The target is shikimate kinase from Lentibacillus.

Target sequence: MRCIYLIGFMGSGKTTVAKETGQLLGWRVIDLDQEIEERFGRISDIFKRKGEHAFRCFESEVLEAVRGDDIIVSTGGGIVENKKNVDYMNYNGYVIHLQASFKEISKRLKNDTDRPLWNNGQKKQRELYTKRLSLYHQAAHFNLSTDCQTPEEIACQIAKLSKSFE
Starting binder sequence: SVNPKALKEVKGRLKGPKLEKFDEIIKNVAEVNLPEEQKIQILNGFAKKLLVKQLGFDPKDPKFKDLVKAMMVLFLKEFEKAQEKLKQ

Predicted starting complex, target first:
Amino acid sequence: MRCIYLIGFMGSGKTTVAKETGQLLGWRVIDLDQEIEERFGRISDIFKRKGEHAFRCFESEVLEAVRGDDIIVSTGGGIVENKKNVDYMNYNGYVIHLQASFKEISKRLKNDTDRPLWNNGQKKQRELYTKRLSLYHQAAHFNLSTDCQTPEEIACQIAKLSKSFE
Amino acid sequence: SVNPKALKEVKGRLKGPKLEKFDEIIKNVAEVNLPEEQKIQILNGFAKKLLVKQLGFDPKDPKFKDLVKAMMVLFLKEFEKAQEKLKQ
């Protein structure tokens, strides 16, 4: 089975890299956050109205609903918070962490108001990043830095590695 | 250091199509345009997957870390050869 799960902090370029890699390989590209939104409504509204726990349940449900081969899944930044998601992804595919430095994340997210866990002040932003970075390293089969590479270069690297995927 | 029992167990299962998969991984990782240190980290990820999906080991087994280290010893030996060929 050839399924790639891209994990990484918000603003790490997961969606763009997923699209570029899918183009190179001719694979399906699934944006898990978009799938959640199509089924359950805007993510910011889910957090506001139902809370984070409900969102994490919806996230796991949508993750496990993905079916087939030759798929690249762009995941939300918090998918690794639930160990069952990590175990599921590790067993069912290859987990690739797109690692962006805190500096690059902060730069990319400076004016983004649609990320409920990010817009809580710089101290909490660093705490979230540090916690999540540890979880990404534990979850991933591969870690690819994005700071000094274009999405096309990263996609090319993933495409070459995918030749060894089942 | 490497657990000798883990090394023997991995070697014993790494035969036929599984050995061909092992060689394929090395070739493909050696050819990726990345720094060598990142390629080594990538081989570690493949070691985990190869042990589980191809060799049938349980990733929750307490000895799994020893098995990963054993696979990495085998990978790195052949990876050094593959890297030298690409520099020519």

Everything structural here is computed rather than measured, and each change in binding is a shift in how favourably a structure-prediction model rates the interface of that variant.

## Design 1: position 25

Problem: The starting design is the running best. Ile25, on the binder's helix 2, only grazes the target's Ser164. The substitution is p.Ile25Thr, a greasy side chain for a smaller, more polar one. Characterise its binding outcome.

Solution: Impaired binding is predicted, by a plain margin. Thr25 actually sits more closely against target Ser164 than Ile25 did, so the contact list does not explain the loss. Perhaps the nonpolar bulk of isoleucine is worth more here than the extra touch. The starting design remains the running best.

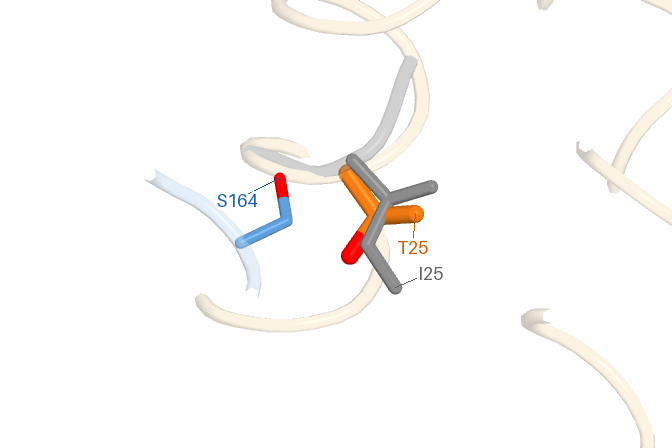
Close-up of p.Ile25Thr beside target Ser164, with the old side chain in gray, the new one in orange and the target's residues in blue. These views use one predicted model apiece and draw its polar contacts as dashes; the description keeps to bonds found in a majority of the models.

## Design 2: positions 24 and 34

Problem: Two substitutions arrive together, p.Glu24Pro/p.Leu34Glu. On helix 2, Glu24 lightly touches target Lys163 and Ser164. In the loop that follows, Leu34 packs against target Leu144 and Gln157. Is the pair expected to increase the affinity of the binder for the target?

Solution: No; a large decrease is expected. The model cannot place this variant with confidence, so there are no new contacts to read. Proline fits poorly inside a helix, which is a likely part of the trouble, but the pair does not show how much Glu34 adds. The starting design stays in front.

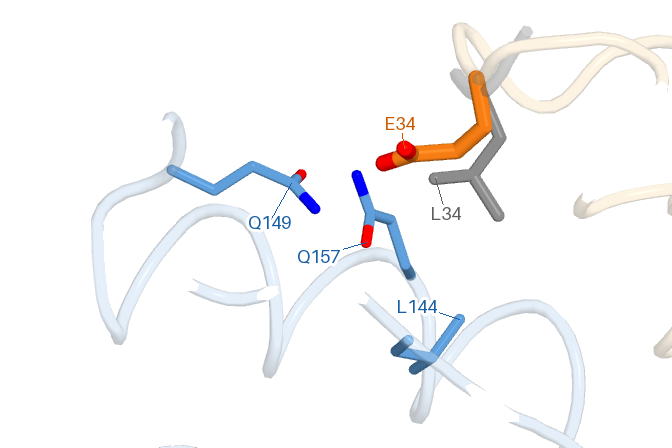
Close-up of p.Leu34Glu, laid onto the earlier design's pose, near target Leu144, Gln149 and Gln157.

## Design 3: position 24

Problem: Now position 24 changes alone, by p.Glu24Tyr. The acid it replaces makes only slight contact with target Lys163 and Ser164. How would a large aromatic ring change the interaction with the target?

Solution: It likely wouldn't change it; the prediction is about level with the running best. Tyr24 does pack on target Lys163 and Ser164, but the binder's Lys21 gives up its own packing on Ser164. The gain and the loss may roughly cancel. With no clear advantage, the substitution is not carried forward.

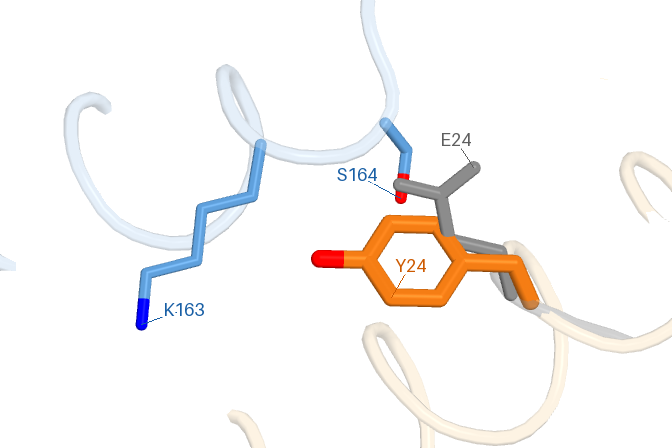
Close-up of p.Glu24Tyr near target Lys163 and Ser164.

## Design 4: positions 28 and 46

Problem: Consider p.Asn28Leu/p.Phe46Leu. Asn28, on helix 2, hydrogen-bonds to target Ser164. Phe46, on helix 3, packs against four target residues: Tyr94, Phe142, Ser164 and Phe165. Characterise the binding outcome.

Solution: Severely impaired binding is predicted, and again the model finds no pose it trusts. Leucine cannot make a side-chain hydrogen bond at 28, and at 46 it is smaller than phenylalanine and has no ring to set against the target's aromatics. Either loss could matter, and the pair does not separate them. The starting design is kept.

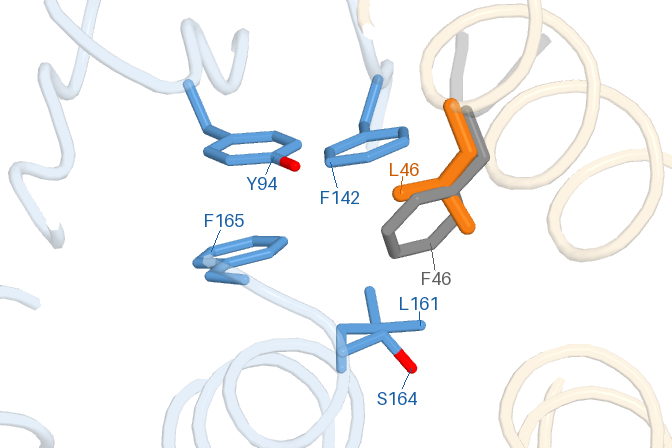
Close-up of p.Phe46Leu, laid onto the earlier design's pose, near target Tyr94, Phe142, Leu161, Ser164 and Phe165.

## Design 5: position 49

Problem: Lys49, on helix 3, hydrogen-bonds to the target's backbone at Asn90 and Gly93 and packs on Tyr94 and His141. The substitution p.Lys49Glu reverses its charge. Is it expected to increase the affinity of the binder for the target?

Solution: No; a plain decrease is expected. Glu49 still packs on target Tyr94 and His141 and gains a hydrogen bond to His141, but both backbone bonds are gone. Nearby, the binder's Phe46 loses Tyr94, and its Lys53 loses Tyr91. One new polar bond probably does not repay those losses. The running best is unchanged.

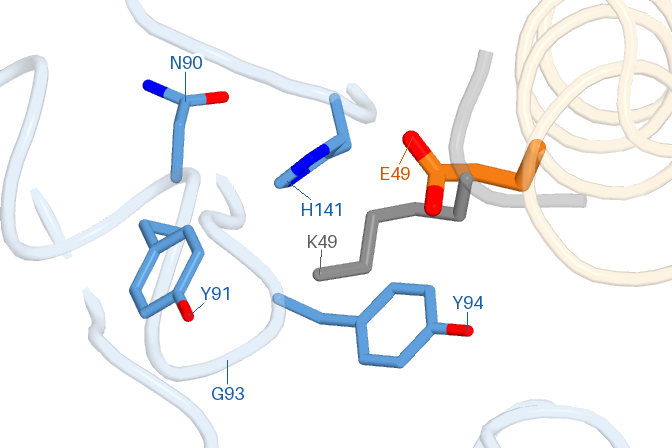
Close-up of p.Lys49Glu near target Asn90, Tyr91, Gly93, Tyr94 and His141.

## Design 6: position 28

Problem: Return to Asn28, whose side chain hydrogen-bonds to target Ser164. The substitution is p.Asn28Thr, which keeps a polar group but adds a methyl. How would it change the interaction with the target?

Solution: It would strengthen it, by a plain predicted margin. Thr28 keeps the hydrogen bond to Ser164 and also packs on target Leu161 and Ser164, while the binder's Val32 picks up contact with target Lys160. Threonine probably suits the spot because it is polar and greasy at once. The design carrying Thr28 becomes the running best.

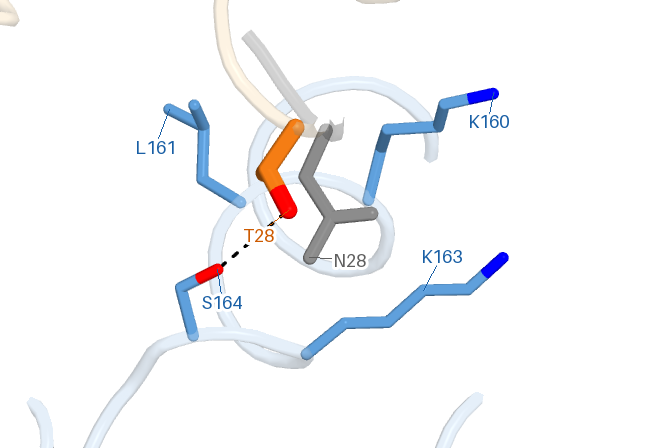
Close-up of p.Asn28Thr near target Lys160, Leu161, Lys163 and Ser164.

## Design 7: position 48

Problem: With Thr28 in place, p.Lys48Ile replaces a charged residue on helix 3 that has no steady contact with the target. Characterise the binding outcome.

Solution: Severely impaired binding is predicted. Ile48 has no steady target contact either, and the binder's Lys21 even gains a hydrogen bond to the backbone of target Glu166. Nothing in the contacts accounts for so large a drop, so the cause stays open. The Thr28 design remains the running best.

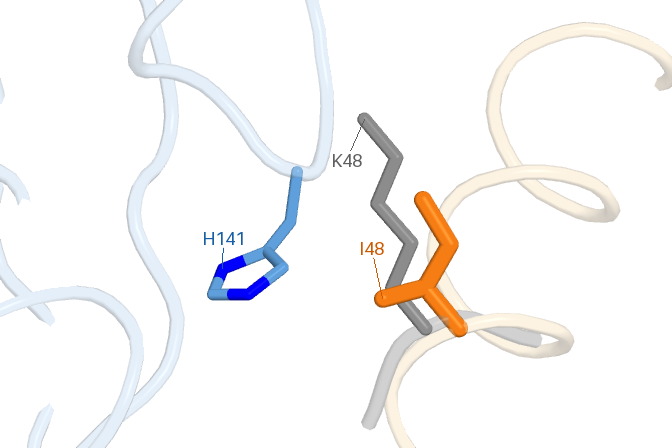
Close-up of p.Lys48Ile near target His141.

## Design 8: positions 21 and 24

Problem: The pair is p.Lys21His/p.Glu24Tyr. In the running best, Lys21 hydrogen-bonds to the backbone of target Ser164, packs on Ser164 and Glu166, and forms a salt bridge with Glu166. Glu24 packs on Ser164. Is the pair expected to increase the affinity of the binder for the target?

Solution: No; a large decrease is expected, with no pose the model trusts. Tyr24 alone made little difference in the starting design, so suspicion falls on His21, which is shorter than lysine and more weakly basic. That is only a lean, since the background has changed and the two may act together. Neither is carried forward.

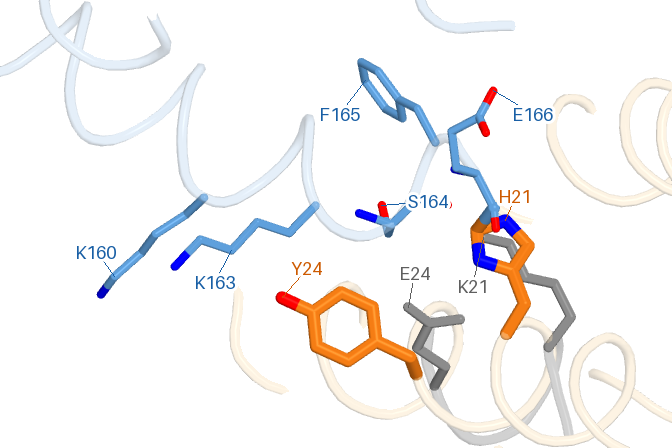
Close-up of p.Lys21His/p.Glu24Tyr near target Lys160, Lys163, Ser164, Phe165 and Glu166.

## Design 9: position 24

Problem: Proline came to position 24 once before, in company. Here p.Glu24Pro is made alone in the Thr28 design, where Glu24 packs on target Ser164. How would it change the interaction with the target?

Solution: It would weaken it greatly, according to the prediction, and once more no reliable pose emerges. Since tyrosine was tolerated here in the starting design, the lost glutamate contact seems a poor explanation. The likelier one is that proline disturbs helix 2 itself. The running best stands.

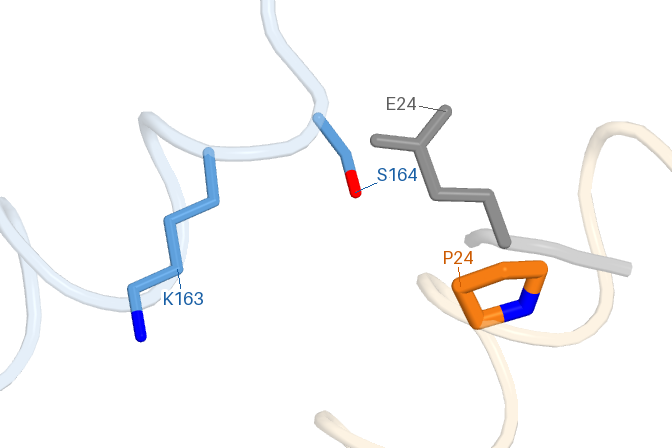
Close-up of p.Glu24Pro, laid onto the earlier design's pose, near target Lys163 and Ser164.

## Design 10: position 34

Problem: Leu34, in the binder's loop, packs on target Leu144 and Gln157. The substitution p.Leu34Tyr offers a bigger, aromatic side chain. Characterise the binding outcome.

Solution: Impaired binding is predicted, by a plain margin. Tyr34 touches the same two target residues. Elsewhere the binder's Ile42 gains Leu144 and its Phe46 gains Leu161, while Val32 loses Gln157. The tally does not explain the result, though tyrosine's extra bulk may fit the loop poorly. Leu34 is retained.

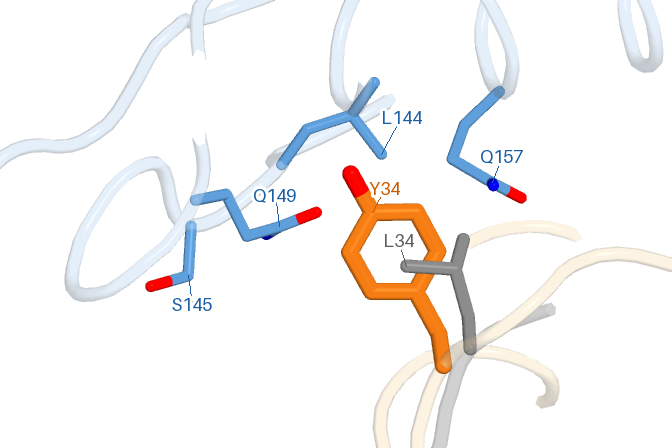
Close-up of p.Leu34Tyr near target Leu144, Ser145, Gln149 and Gln157.

## Design 11: position 34

Problem: The same leucine, with the same contacts to target Leu144 and Gln157, now becomes methionine: p.Leu34Met. Is this expected to increase the affinity of the binder for the target?

Solution: Yes, a plain increase is expected. Curiously, Met34 packs only on Gln157 and gives up Leu144, so contact counting would mislead us. Methionine is nonpolar like leucine but more flexible, and may settle more easily here. The running best now carries Thr28 and Met34.

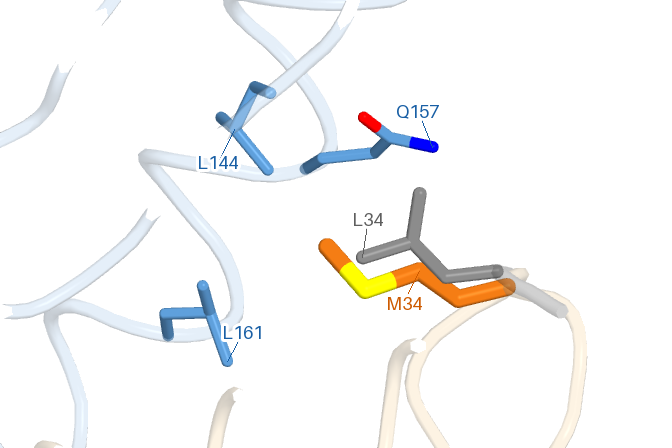
Close-up of p.Leu34Met near target Leu144, Gln157 and Leu161.

## Design 12: position 45

Problem: Gly45, on helix 3, has no side chain and just brushes target His141 and Phe142. How would p.Gly45Arg, which puts a long, charged side chain there, change the interaction with the target?

Solution: It would weaken it greatly, by prediction, and the model has no dependable pose to offer. The likely reason is size: where glycine lies so near the target, arginine needs room that may not exist. The running best is unchanged.

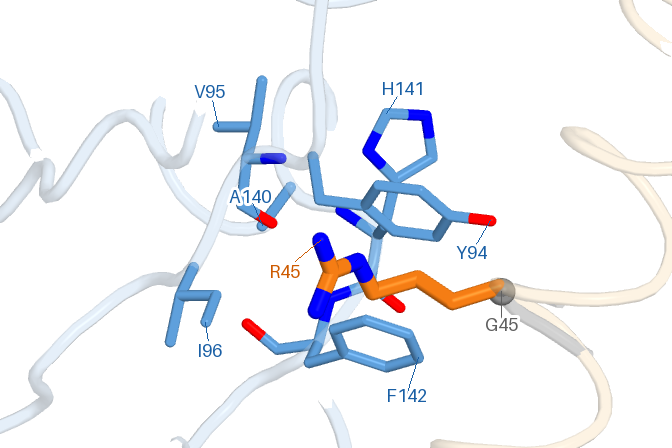
Close-up of p.Gly45Arg, laid onto the earlier design's pose, near target Tyr94, Val95, Ile96, Ala140, His141 and Phe142.

## Design 13: position 21

Problem: Here Lys21 is replaced alone, by p.Lys21Gln. In the running best it hydrogen-bonds to the backbone of target Ser164. Characterise the binding outcome.

Solution: Severely impaired binding is predicted. Gln21 merely skims Ser164, and the hydrogen bond is gone. Glutamine is polar but shorter than lysine and uncharged, which probably leaves it unable to do the same job beside the acidic Glu166 of the target. Lys21 stays.

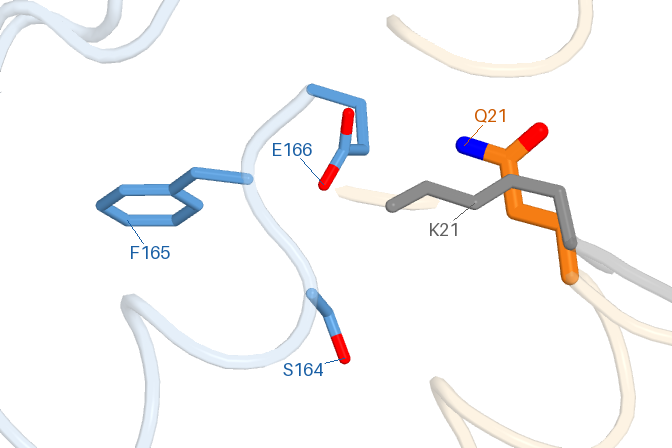
Close-up of p.Lys21Gln near target Ser164, Phe165 and Glu166.

## Design 14: positions 46 and 52

Problem: Two helix 3 substitutions are combined, p.Phe46Trp/p.Val52Met. Phe46 packs on target Tyr94, Phe142, Ser164 and Phe165; Val52 packs on target Tyr91. Is the pair expected to increase the affinity of the binder for the target?

Solution: No; a large decrease is expected. Trp46 keeps all four of its predecessor's contacts, and the binder's Lys49 gains a hydrogen bond to target His141, but Met52 loses Tyr91. That one loss hardly explains the size of the drop. Tryptophan's greater bulk may strain the packing, though the pair cannot settle it. Neither is carried forward.

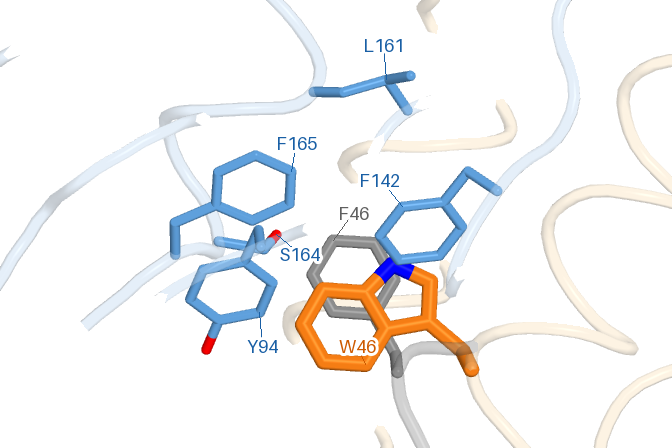
Close-up of p.Phe46Trp near target Tyr94, Phe142, Leu161, Ser164 and Phe165.

## Design 15: positions 49 and 50

Problem: Next comes p.Lys49Leu/p.Leu50Phe. Lys49 hydrogen-bonds to the target's backbone at Asn90, Tyr91 and Gly93 and packs on Tyr94 and His141. Leu50 has no steady target contact. How would the pair change the interaction with the target?

Solution: It would strengthen it, by a plain predicted margin, even though the backbone bonds of Lys49 vanish. Leu49 packs on target Tyr94, Phe142 and Phe165, a greasy side chain among aromatic ones, which is the likely gain. On helix 2, Lys21 packs on Ser164, Glu24 hydrogen-bonds to Ser164, and Thr28 reaches Lys160. Some other contacts go, including Phe46 with Tyr94. Phe50 still touches nothing steadily, and its share is unknown. Both substitutions join the running best.

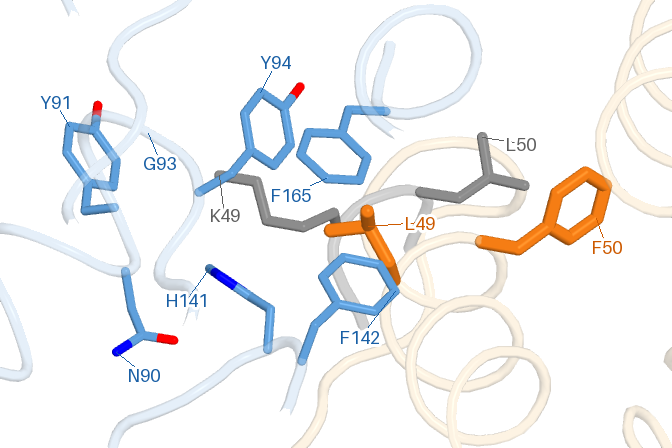
Close-up of p.Lys49Leu/p.Leu50Phe near target Asn90, Tyr91, Gly93, Tyr94, His141, Phe142 and Phe165.

## Design 16: positions 21 and 42

Problem: The pair is p.Lys21Asn/p.Ile42Trp. Lys21 hydrogen-bonds to the backbone of target Ser164 and Glu166 and packs on Ser164. Ile42, on helix 3, packs on target Phe142 and Leu161. Characterise the binding outcome.

Solution: Severely impaired binding is predicted. Trp42 gathers many contacts, with target Ile96, Phe142, Leu144, Leu161 and Phe165, plus a hydrogen bond to the backbone of Asn143. Asn21, however, holds nothing steadily, and the binder's Glu24 and Glu31 lose their bonds to Ser164 and Lys160. The short asparagine probably cannot replace lysine; whether Trp42 helps or harms is unresolved. The running best is kept.

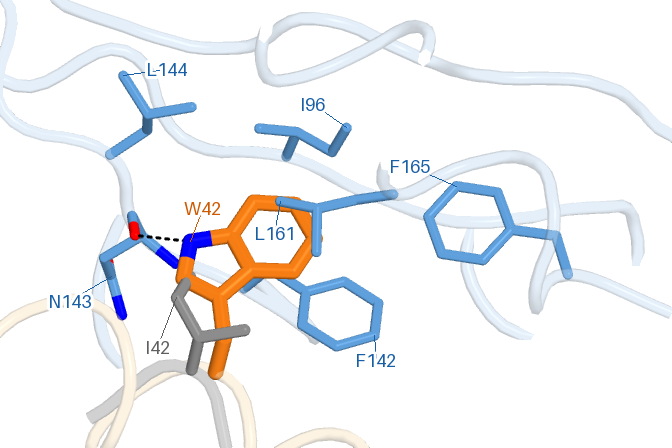
Close-up of p.Ile42Trp near target Ile96, Phe142, Asn143, Leu144, Leu161 and Phe165.

## What this target wants from a binder

The overall best is therefore the fifteenth design, p.Asn28Thr/p.Leu34Met/p.Lys49Leu/p.Leu50Phe, with predicted binding far better than the start.

Final binder sequence: SVNPKALKEVKGRLKGPKLEKFDEIIKTVAEVNMPEEQKIQILNGFAKLFLVKQLGFDPKDPKFKDLVKAMMVLFLKEFEKAQEKLKQ

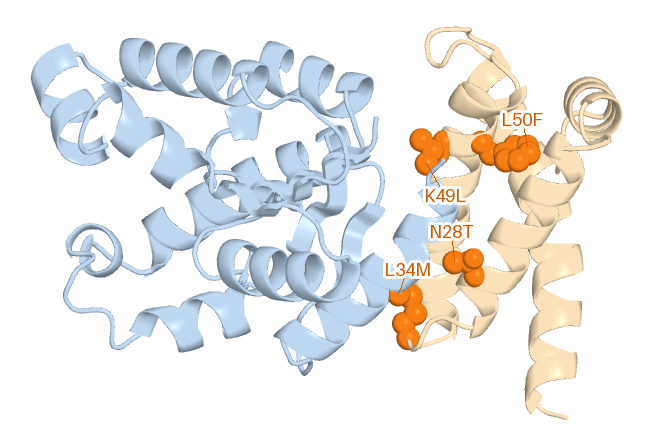
The whole final complex, with the target in pale blue, the binder in pale orange and the side chains that differ from the start as orange spheres.

The predictions favor a binder that treats this site as two neighbourhoods. Along helix 2, the target's tail at Ser164 and Glu166 calls for polar partners. Position 21 wants lysine: glutamine alone is costly, and histidine and asparagine fare badly in pairs. Position 28 wants threonine, which bonds to Ser164 and packs on Leu161. Position 24 accepts glutamate or, in the starting design, tyrosine, but not proline. Position 25 prefers isoleucine to threonine.

Along helix 3, the target offers Tyr94, Phe142, Leu161 and Phe165, and greasy side chains suit them. Phe46 and Ile42 sit there in the best design; their replacements were tried only in losing pairs, so keeping them is prudent rather than proven. Leucine at 49 looks favorable, though it came with Phe50, while glutamate there is unfavorable. In the loop, position 34 favors flexible methionine over leucine, and leucine over tyrosine.

Avoid bulk at Gly45, and leave Lys48 alone even though the contacts do not say why. Above all, do not judge by contact counts: Met34 touches less than Leu34 and is predicted to do better.